Side-chain changes in a nanobody against transmembrane protein 256 homolog

The starting design was a 118-residue nanobody, modelled against a mostly helical surface of transmembrane protein 256 homolog from flowering plants (Mesangiospermae). All structures and binding effects described here were computed, and none was measured in a laboratory.

Target sequence: MNPQLWHKVAALSGVAALGLGTYGAHGFKPENPTYKEVWQTASLYHLVHTAALVTAPITKHPNIFGGLLTTGILAFSGTCYTVAFLEDRKFSTLAPFGGFAFIAAWASLLF

Starting nanobody: EVQLVESGGGLVQPGGSLTLSCAASGSTFTPFLMAWYRQAPGKKRELVAGIYIFGTTSYMDSVKGRFTISRDNAKNSVYLQMNSLRAEDTAVYYCAALRLGIGPILYWGQGTLVTVSS

This is the structural model for those sequences.
């Protein structure tokens, strides 16, 4: 894998995270206000793991770390954004897999 | 402009089957979620089934085991196989597609009528 790949993925993810975060703060007005908290959790995890993704090229296994972080961002944060935007918990089924992907990503740094 | 076009609705007897199809035209992206909603007269629109870009599905309780949602990402299309249809499944069925990108956009189709009647 090209080491610059993970910087490019992180850049795209970072722009998306800022756009979705700005929307969450200023444009997202759910009927049930508890979904604001779900959106905020999605945004927090998205930004944190995007920042971590910038470091993937300097890790021992860049493609494992970068791939698992990317999977986690899409599966966890993407699902949480969807659940919040549609205000329907039935869309939450992918989120736990995203959480496990994040855990696996951080654990991969031990090897 | 993204347009969602549904097809496959119609009249069917109880216990029968229908397949609904929805294609996104004008799209330059693969939707993160595609879903089917339905609205019966006098009732609120409700989620029937959804499918994520990775294939993970979700169903409302009353259709589990009877309906199957699937998608073809290359065609930006979603399908709903409806088996063992009941009178309470009578509704206008709407296709929906969610783009997240840098902000969420939810697209809706025009709807296709499904009538389950003897």
């Amino acid at each position: 894998m090209n080491p610059q790949l993970w910087h490019k993925v992180a850049a795209l993810s970072g722009v998306a995270a800022l756009g979705l975060g700005t929307y969450g703060a200023h444009g997202f007005k759910p009927e049930n206000p508890t979904y604001k908290e779900v959106w905020q959790t999605a945004s927090l995890y998205h930004l944190v793991h995007t920042a971590a993704l910038v470091t993937a090229p300097i890790t021992k296994h860049p493609n494992i770390f970068g791939g698992l972080l990317t999977t986690g961002i899409l599966a966890f944060s993407g699902t949480c954004y969807t659940v919040a935007f549609l205000e329907d918990r039935k869309f939450s089924t992918l989120a736990p897999f995203g959480g496990f992907a994040f855990i696996a990503a951080w654990a991969s740094l031990l090897f | 402009e993204v347009q969602l076009v549904e097809s496959g609705g119609g009249l069917v007897q109880p216990g029968g089957s229908l397949t609904l199809s929805c294609a996104a035209s004008g799209s330059t992206f693969t939707p993160f979620l595609m879903a089917w909603y339905r609205q019966a007269p006098g009732k609120k629109r409700e989620l029937v089934a959804g499918i994520y870009i990775f294939g993970t599905t979700s169903y409302m309780d009353s259709v589990k085991g009877r309906f199957t949602i699937s998608r073809d990402n290359a065609k930006n299309s979603v399908y709903l196989q409806m088996n063992s249809l009941r009178a309470e499944d009578t509704a206008v069925y709407y296709c929906a597609a969610l783009r997240l990108g840098i902000g969420p956009i939810l697209y809706w189709g025009q709807g296709t009528l499904v009538t389950v009647s003897s």

Numbering runs sequentially along each chain and follows no antibody scheme. In CDR1, the binder's Phe32 lay against target Leu74 and Gly78. Binder Leu33, Ala35, framework Leu47 and Tyr52 of CDR2 gathered around target Phe91, while binder Phe54 and Thr56 met target Leu94. CDR3 covered a patch that included target Val15, Tyr23, Trp39, Tyr81, Phe85 and Leu86. This design served as the first lead.

It seemed that Y52R+T56A, placed in CDR2 of the current lead, was highly unfavorable to predicted binding. Binder Tyr52 had rested against target Thr79, Thr82, Phe91 and Leu94 and hydrogen-bonded to the Phe91 backbone, while binder Thr56 had touched target Leu94. The candidate could not be placed reliably. A charge probably suited this largely nonpolar site poorly, though the two changes were not separated.

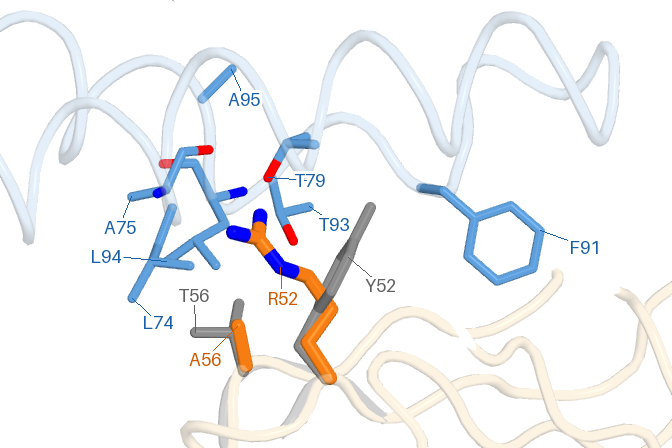
Y52R+T56A laid onto the earlier pose near target Thr79, Phe91 and Leu94, with old side chains gray, new ones orange and target residues blue. The close-ups each come from a single predicted structure, whose polar contacts are dashed; some don't hold up in repeat predictions, and the text doesn't count them.

For this binder, Y52V+T57Q hindered predicted binding. Valine at 52 only grazed target Leu94, giving up the ring's packing and hydrogen bond, and binder position 57 lost its faint touch on target Thr93. Binder Phe32 gained contact with target Thr79, which apparently did not make up for these losses.

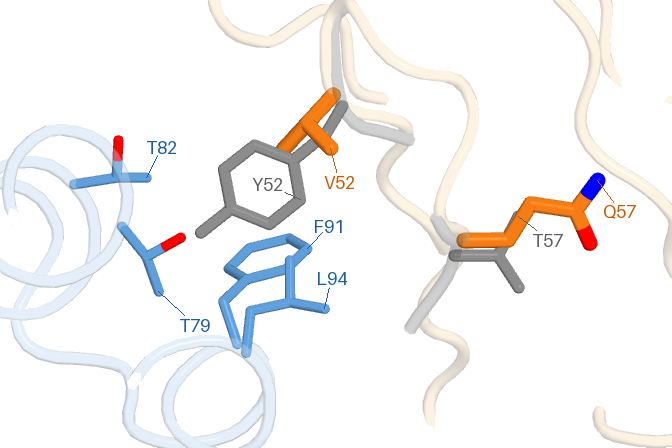
Y52V+T57Q beside target Thr79, Thr82, Phe91 and Leu94.

The L106V variant was predicted to bind the target far worse. Leu106 in CDR3 had leaned on target Leu86, and with valine no dependable pose emerged. Both side chains are hydrophobic, so the shorter reach of valine, or its branching next to the backbone, was the likely cause.

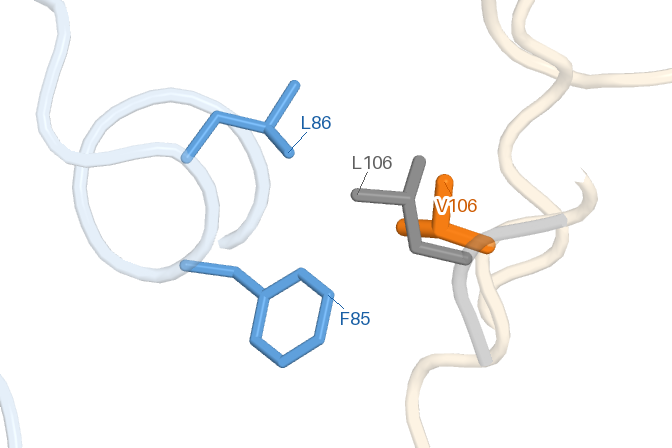
L106V beside target Phe85 and Leu86.

Once L100N was in the sequence, computed affinity was much lower. Leu100 in CDR3 had covered target Gly78 and Tyr81, and the candidate found no settled position. An amide needs hydrogen-bond partners when buried, and this patch probably offered little in exchange for the water it would shed.

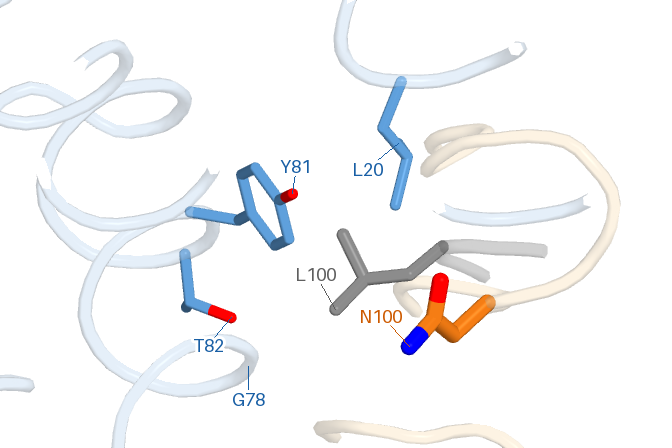
L100N laid onto the earlier pose, with target Leu20, Gly78, Tyr81 and Thr82.

F32W, applied to this binder, yielded a tighter predicted binder of the target. The CDR1 tryptophan kept the contacts with target Leu74 and Gly78 and added a hydrogen bond to target Thr82. Its indole offers both a broad face and an NH donor, which plausibly explained the gain. Elsewhere, binder Leu47 shifted from target Lys90 to Asp88, and binder Ser58 met target Phe91. This candidate became the current lead.

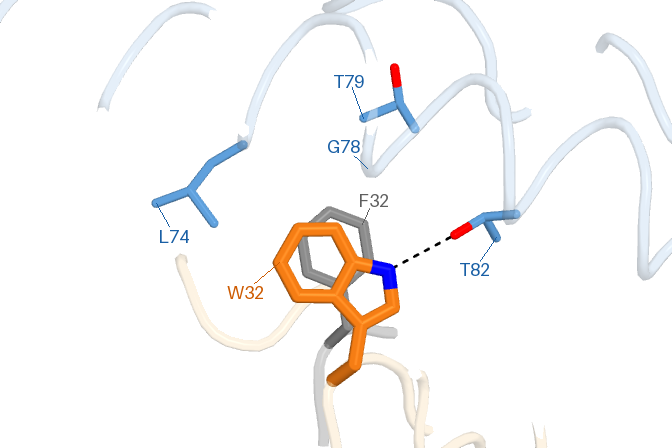
F32W beside target Leu74, Gly78, Thr79 and Thr82.

Relative to the current lead, W32Y seemed to disfavor complex formation in the model. Tyrosine stayed on target Gly78 and hydrogen-bonded to target Thr79 and the Leu74 backbone, but lost the Leu74 packing and the bond to Thr82. The contacts just gained by binder Leu47 and Ser58 also went. The new polar bonds apparently could not replace the fit of the indole.

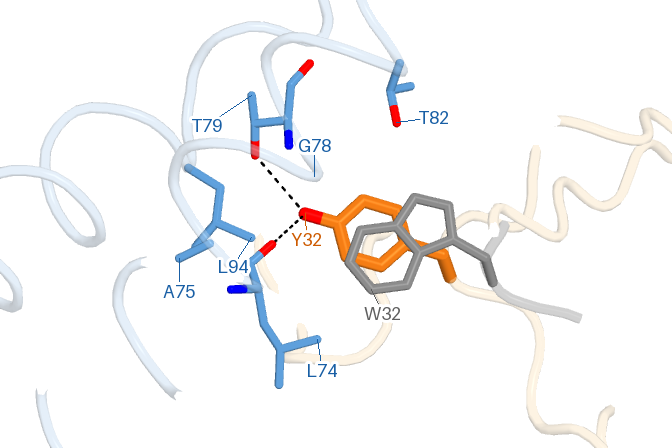
W32Y beside target Leu74, Gly78, Thr79 and Thr82.

In the current lead, W32P appeared very unfavorable to modelled binding. No trustworthy pose remained to replace the tryptophan's hold on target Leu74, Gly78 and Thr82. Proline has neither the broad ring nor the donor, and it may also have distorted CDR1.

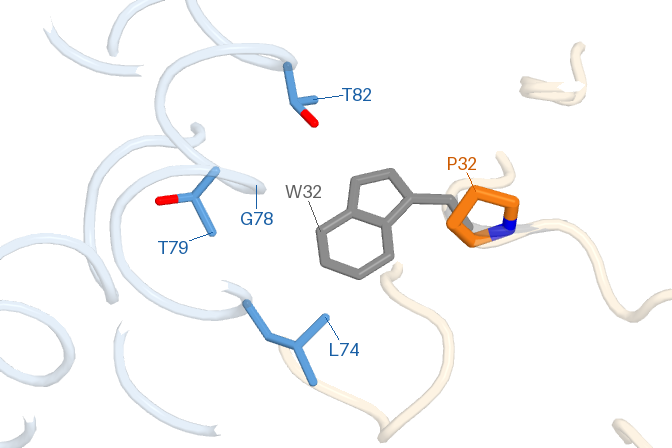
W32P laid onto the earlier pose, with target Leu74, Gly78 and Thr82.

For this binder, W32T greatly hindered predicted binding. The placement of the nanobody was again uncertain. Threonine can form hydrogen bonds, but it was probably too short to span target Leu74, Gly78 and Thr82 as tryptophan had.

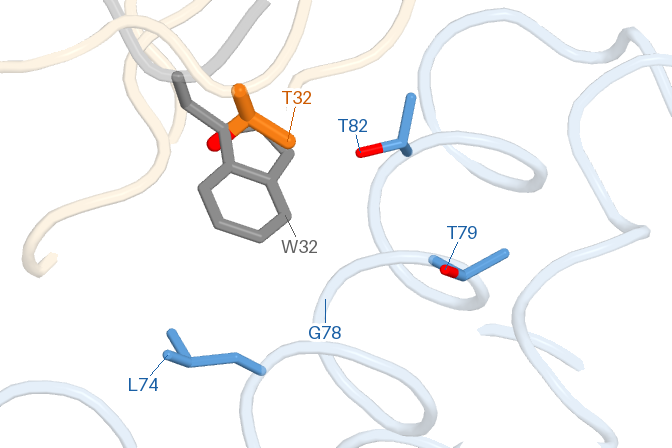
W32T beside target Leu74, Gly78, Thr79 and Thr82.

The S58D+L100I variant was expected to bind the target worse. In CDR2, Asp58 stayed against target Lys90 and Phe91 but traded serine's hydrogen bond to the Lys90 backbone for one to target Thr93. In CDR3, Ile100 met target Leu20 in place of Gly78 and Tyr81, and binder Leu47 left target Asp88. Either the new charge or the altered branching could have been responsible.

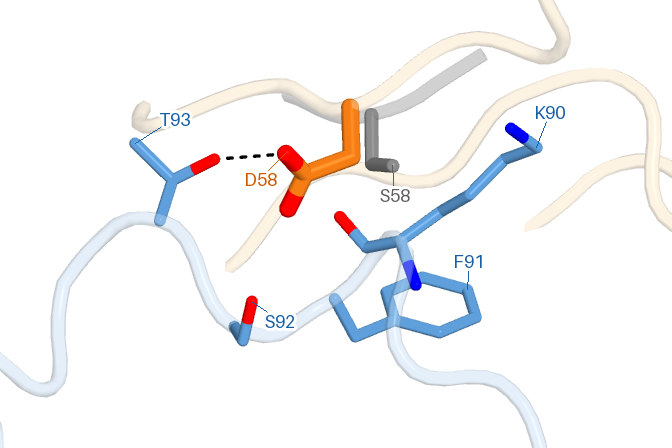
S58D beside target Lys90, Phe91, Ser92 and Thr93.

With L100Y+G101L in the sequence, predicted affinity fell sharply. Binder Leu100 had sat on target Gly78 and Tyr81, while binder Gly101 had only brushed target Ala16 and Leu20. The candidate had no reliable pose. Enlarging both neighbors may have crowded CDR3, but neither change could be blamed alone.

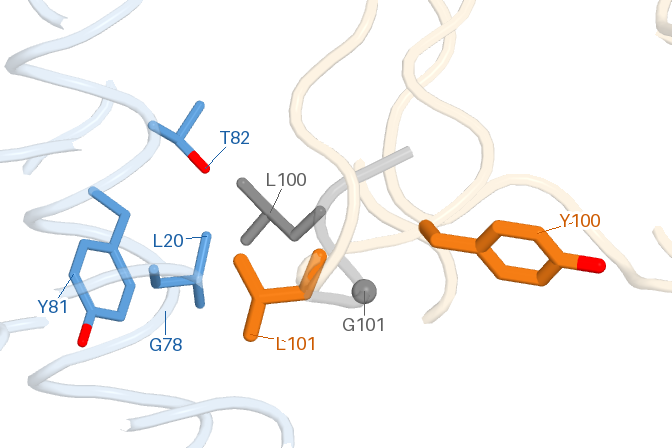
L100Y+G101L laid onto the earlier pose, with target Leu20, Gly78, Tyr81 and Thr82.

Applying P104F yielded a much looser binder in the predictions. Pro104 in CDR3 had nestled among target Tyr23, Trp39 and Phe85, whereas phenylalanine kept Phe85 and turned to target Leu20 and Tyr81. Binder Leu100 lost target Tyr81, and contacts shifted outside CDR3 too. The compact proline probably both fitted the aromatic cluster and held the loop in shape.

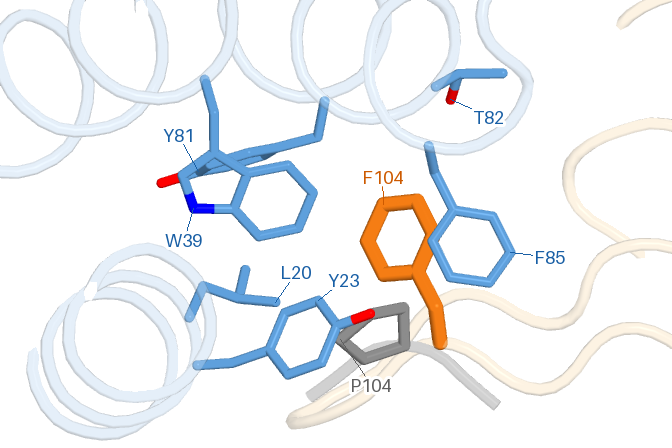
P104F among target Leu20, Tyr23, Trp39, Tyr81 and Phe85.

Compared with the current lead, S58N+G101F seemed to favor modelled complex formation. Where glycine had hardly reached the target, binder Phe101 lay against target Leu20, His46, Leu74, Gly78 and Tyr81. Binder Asn58 remained on target Lys90 and Phe91, with its hydrogen bond going to target Thr93 instead of the Lys90 backbone. Among other shifts, binder Ile102 lost target Val15 and its backbone bond to target Leu20. The added aromatic packing was a plausible source of the gain, although neither change was tested alone. Both joined F32W in the current lead.

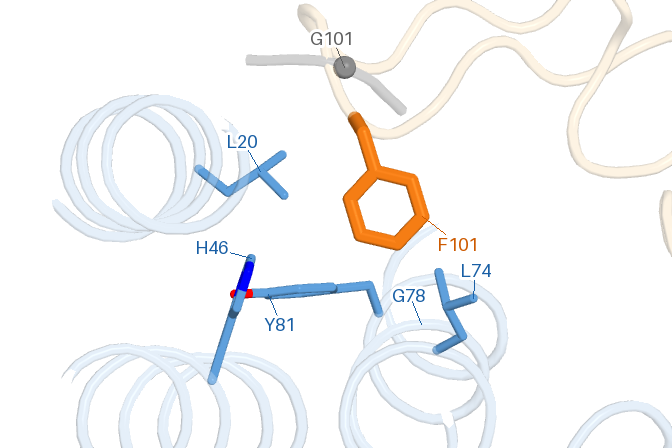
G101F among target Leu20, His46, Leu74, Gly78 and Tyr81.

It seemed that N58V, placed in the current lead, was favorable to predicted binding. Valine kept the packing on target Lys90 and Phe91 without the bond to Thr93, suggesting that nonpolar contact mattered more here than that bond. CDR3 also resettled. Binder Ile102 regained its backbone bond to target Leu20, binder Pro104 met target Trp39, binder Leu98 left target Thr82, and binder Phe101 exchanged target Leu20 and His46 for Ala16. The benefit may therefore have been partly indirect. N58V was carried forward.

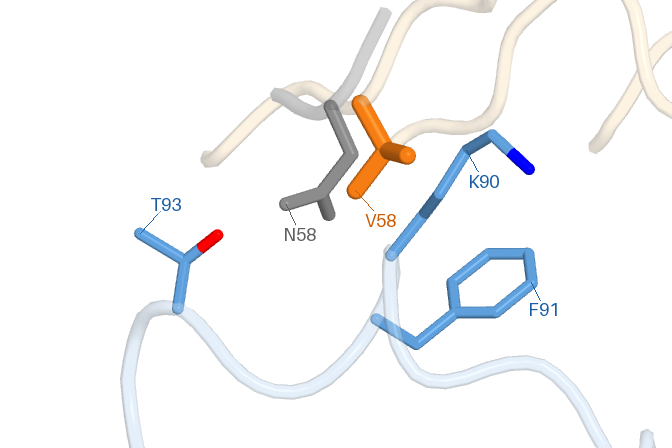
N58V beside target Lys90, Phe91 and Thr93.

For this binder, L33D severely hindered computed binding. Leu33 in CDR1 had pressed against target Phe91, and the aspartate candidate gave no convincing pose. Burying a carboxylate against a phenyl ring was probably too costly.

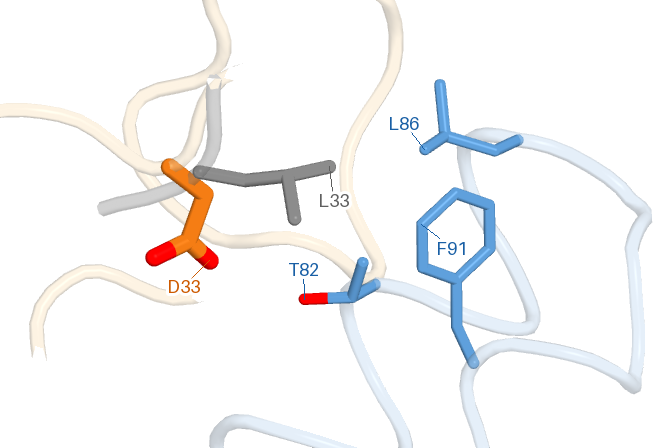
L33D laid onto the earlier pose, with target Thr82, Leu86 and Phe91.

The W32Q+Y59E variant was predicted to bind far worse. Binder Gln32 touched target Gly78 and hydrogen-bonded to the backbone of target Leu74, but lost the Leu74 packing and the Thr82 bond. In CDR2, Tyr59 had only skimmed target Lys90, and glutamate made no lasting contact. Losing the indole fitted the other results at position 32, though a cost from Y59E could not be excluded.

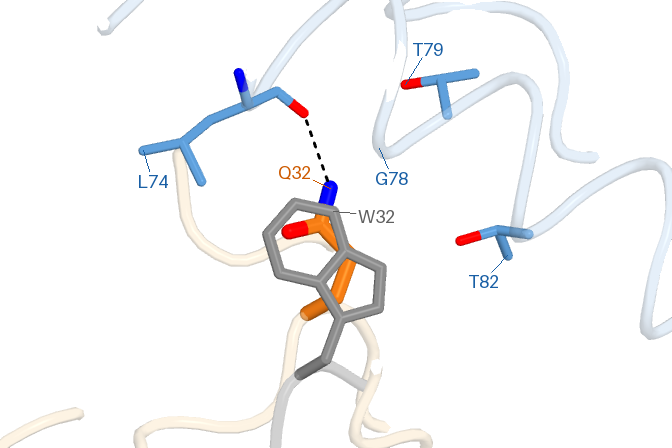
W32Q beside target Leu74, Gly78, Thr79 and Thr82.

Once Y52F was in the sequence, expected affinity was about unchanged. Phenylalanine lost the hydrogen bond to the backbone of target Phe91, but still lay against target Thr82 and Phe91 and also reached Leu94. Some CDR3 contacts were exchanged as well. The ring thus appeared to matter more than its hydroxyl. The current lead kept Tyr52.

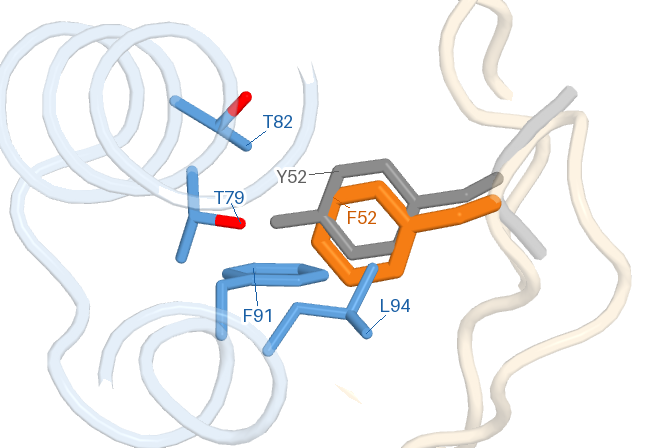
Y52F beside target Thr79, Thr82, Phe91 and Leu94.

L100Y+I102H, applied to this binder, yielded a far looser predicted complex. Binder Leu100 had contacted target Leu20, Gly78 and Tyr81, and binder Ile102 had touched target Val15 while bonding backbone to backbone with target Leu20. No secure pose was found. Larger, more polar rings probably fitted these helices poorly, though their separate effects remained unknown.

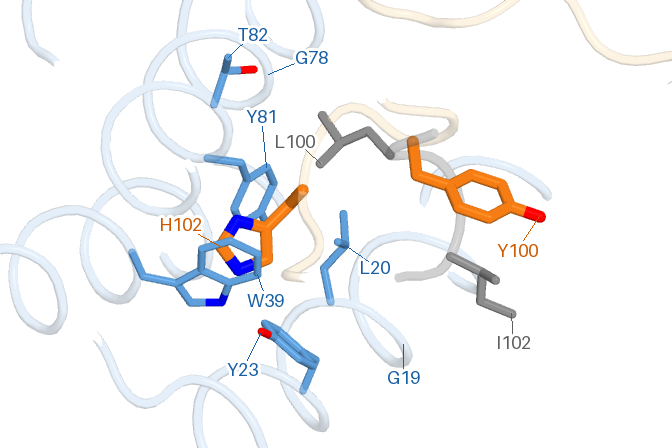
L100Y+I102H laid onto the earlier pose, with target Gly19, Leu20, Tyr23, Gly78 and Tyr81.

Relative to the current lead, Y52S seemed to strongly disfavor predicted complex formation. Serine removed the ring that had lain against target Thr82 and Phe91, and the nanobody could no longer be positioned with confidence. A hydroxyl alone was apparently no substitute for aromatic bulk.

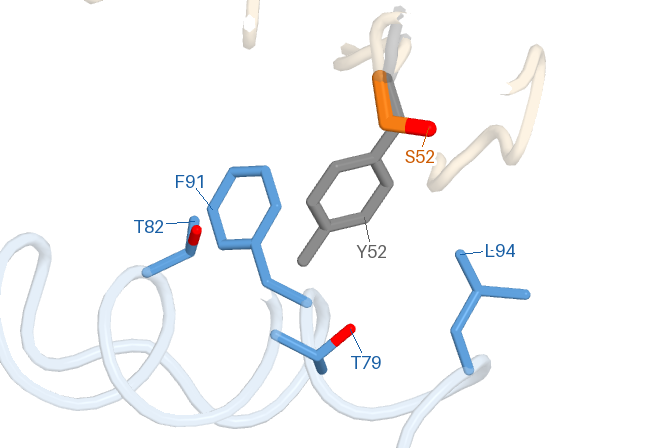
Y52S laid onto the earlier pose, with target Thr79, Thr82, Phe91 and Leu94.

The best design overall carried F32W+S58V+G101F relative to the start. It was predicted to bind far better than the starting nanobody, and its interface was modelled with confidence.

Final nanobody: EVQLVESGGGLVQPGGSLTLSCAASGSTFTPWLMAWYRQAPGKKRELVAGIYIFGTTVYMDSVKGRFTISRDNAKNSVYLQMNSLRAEDTAVYYCAALRLFIGPILYWGQGTLVTVSS

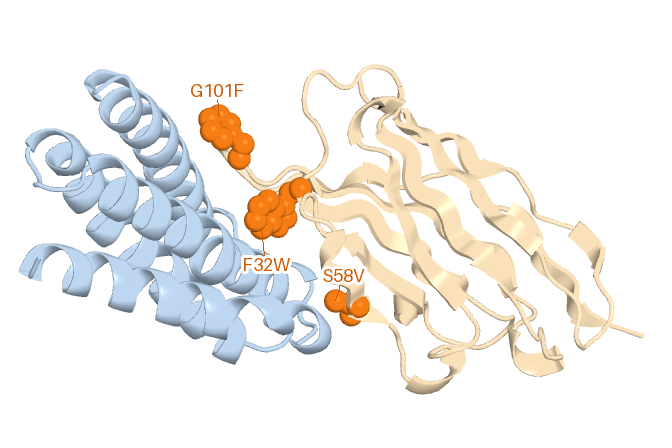
The whole final complex, with the target pale blue, the binder pale orange and side chains that differ from the start shown as orange spheres.

Taken together, the predictions favored a largely hydrophobic binder with closely fitted side chains. At binder position 32 they preferred tryptophan, which covered target Leu74 and Gly78 while hydrogen-bonding to Thr82. Around target Phe91 they favored binder Leu33, either tyrosine or phenylalanine at 52, and valine at 58. In CDR3 they favored Leu100 against target Gly78 and Tyr81, Pro104 among target Tyr23, Trp39 and Phe85, and Leu106 against target Leu86. Binder Phe101 and Ile102 also belonged to the best design, but neither position was varied alone. The partners of Phe101 differed between models and were target Leu12 and Ala16 in the final one.

The predictions argued against putting charged or small polar residues in place of the packing side chains at binder positions 32, 33, 52 and 100, shortening Leu106, or replacing Pro104 with a bulky ring. Both candidates with tyrosine at 100 also fared poorly. New hydrogen bonds did not appear to compensate for lost packing, and the one gained by binder Trp32 came with its nonpolar contacts intact.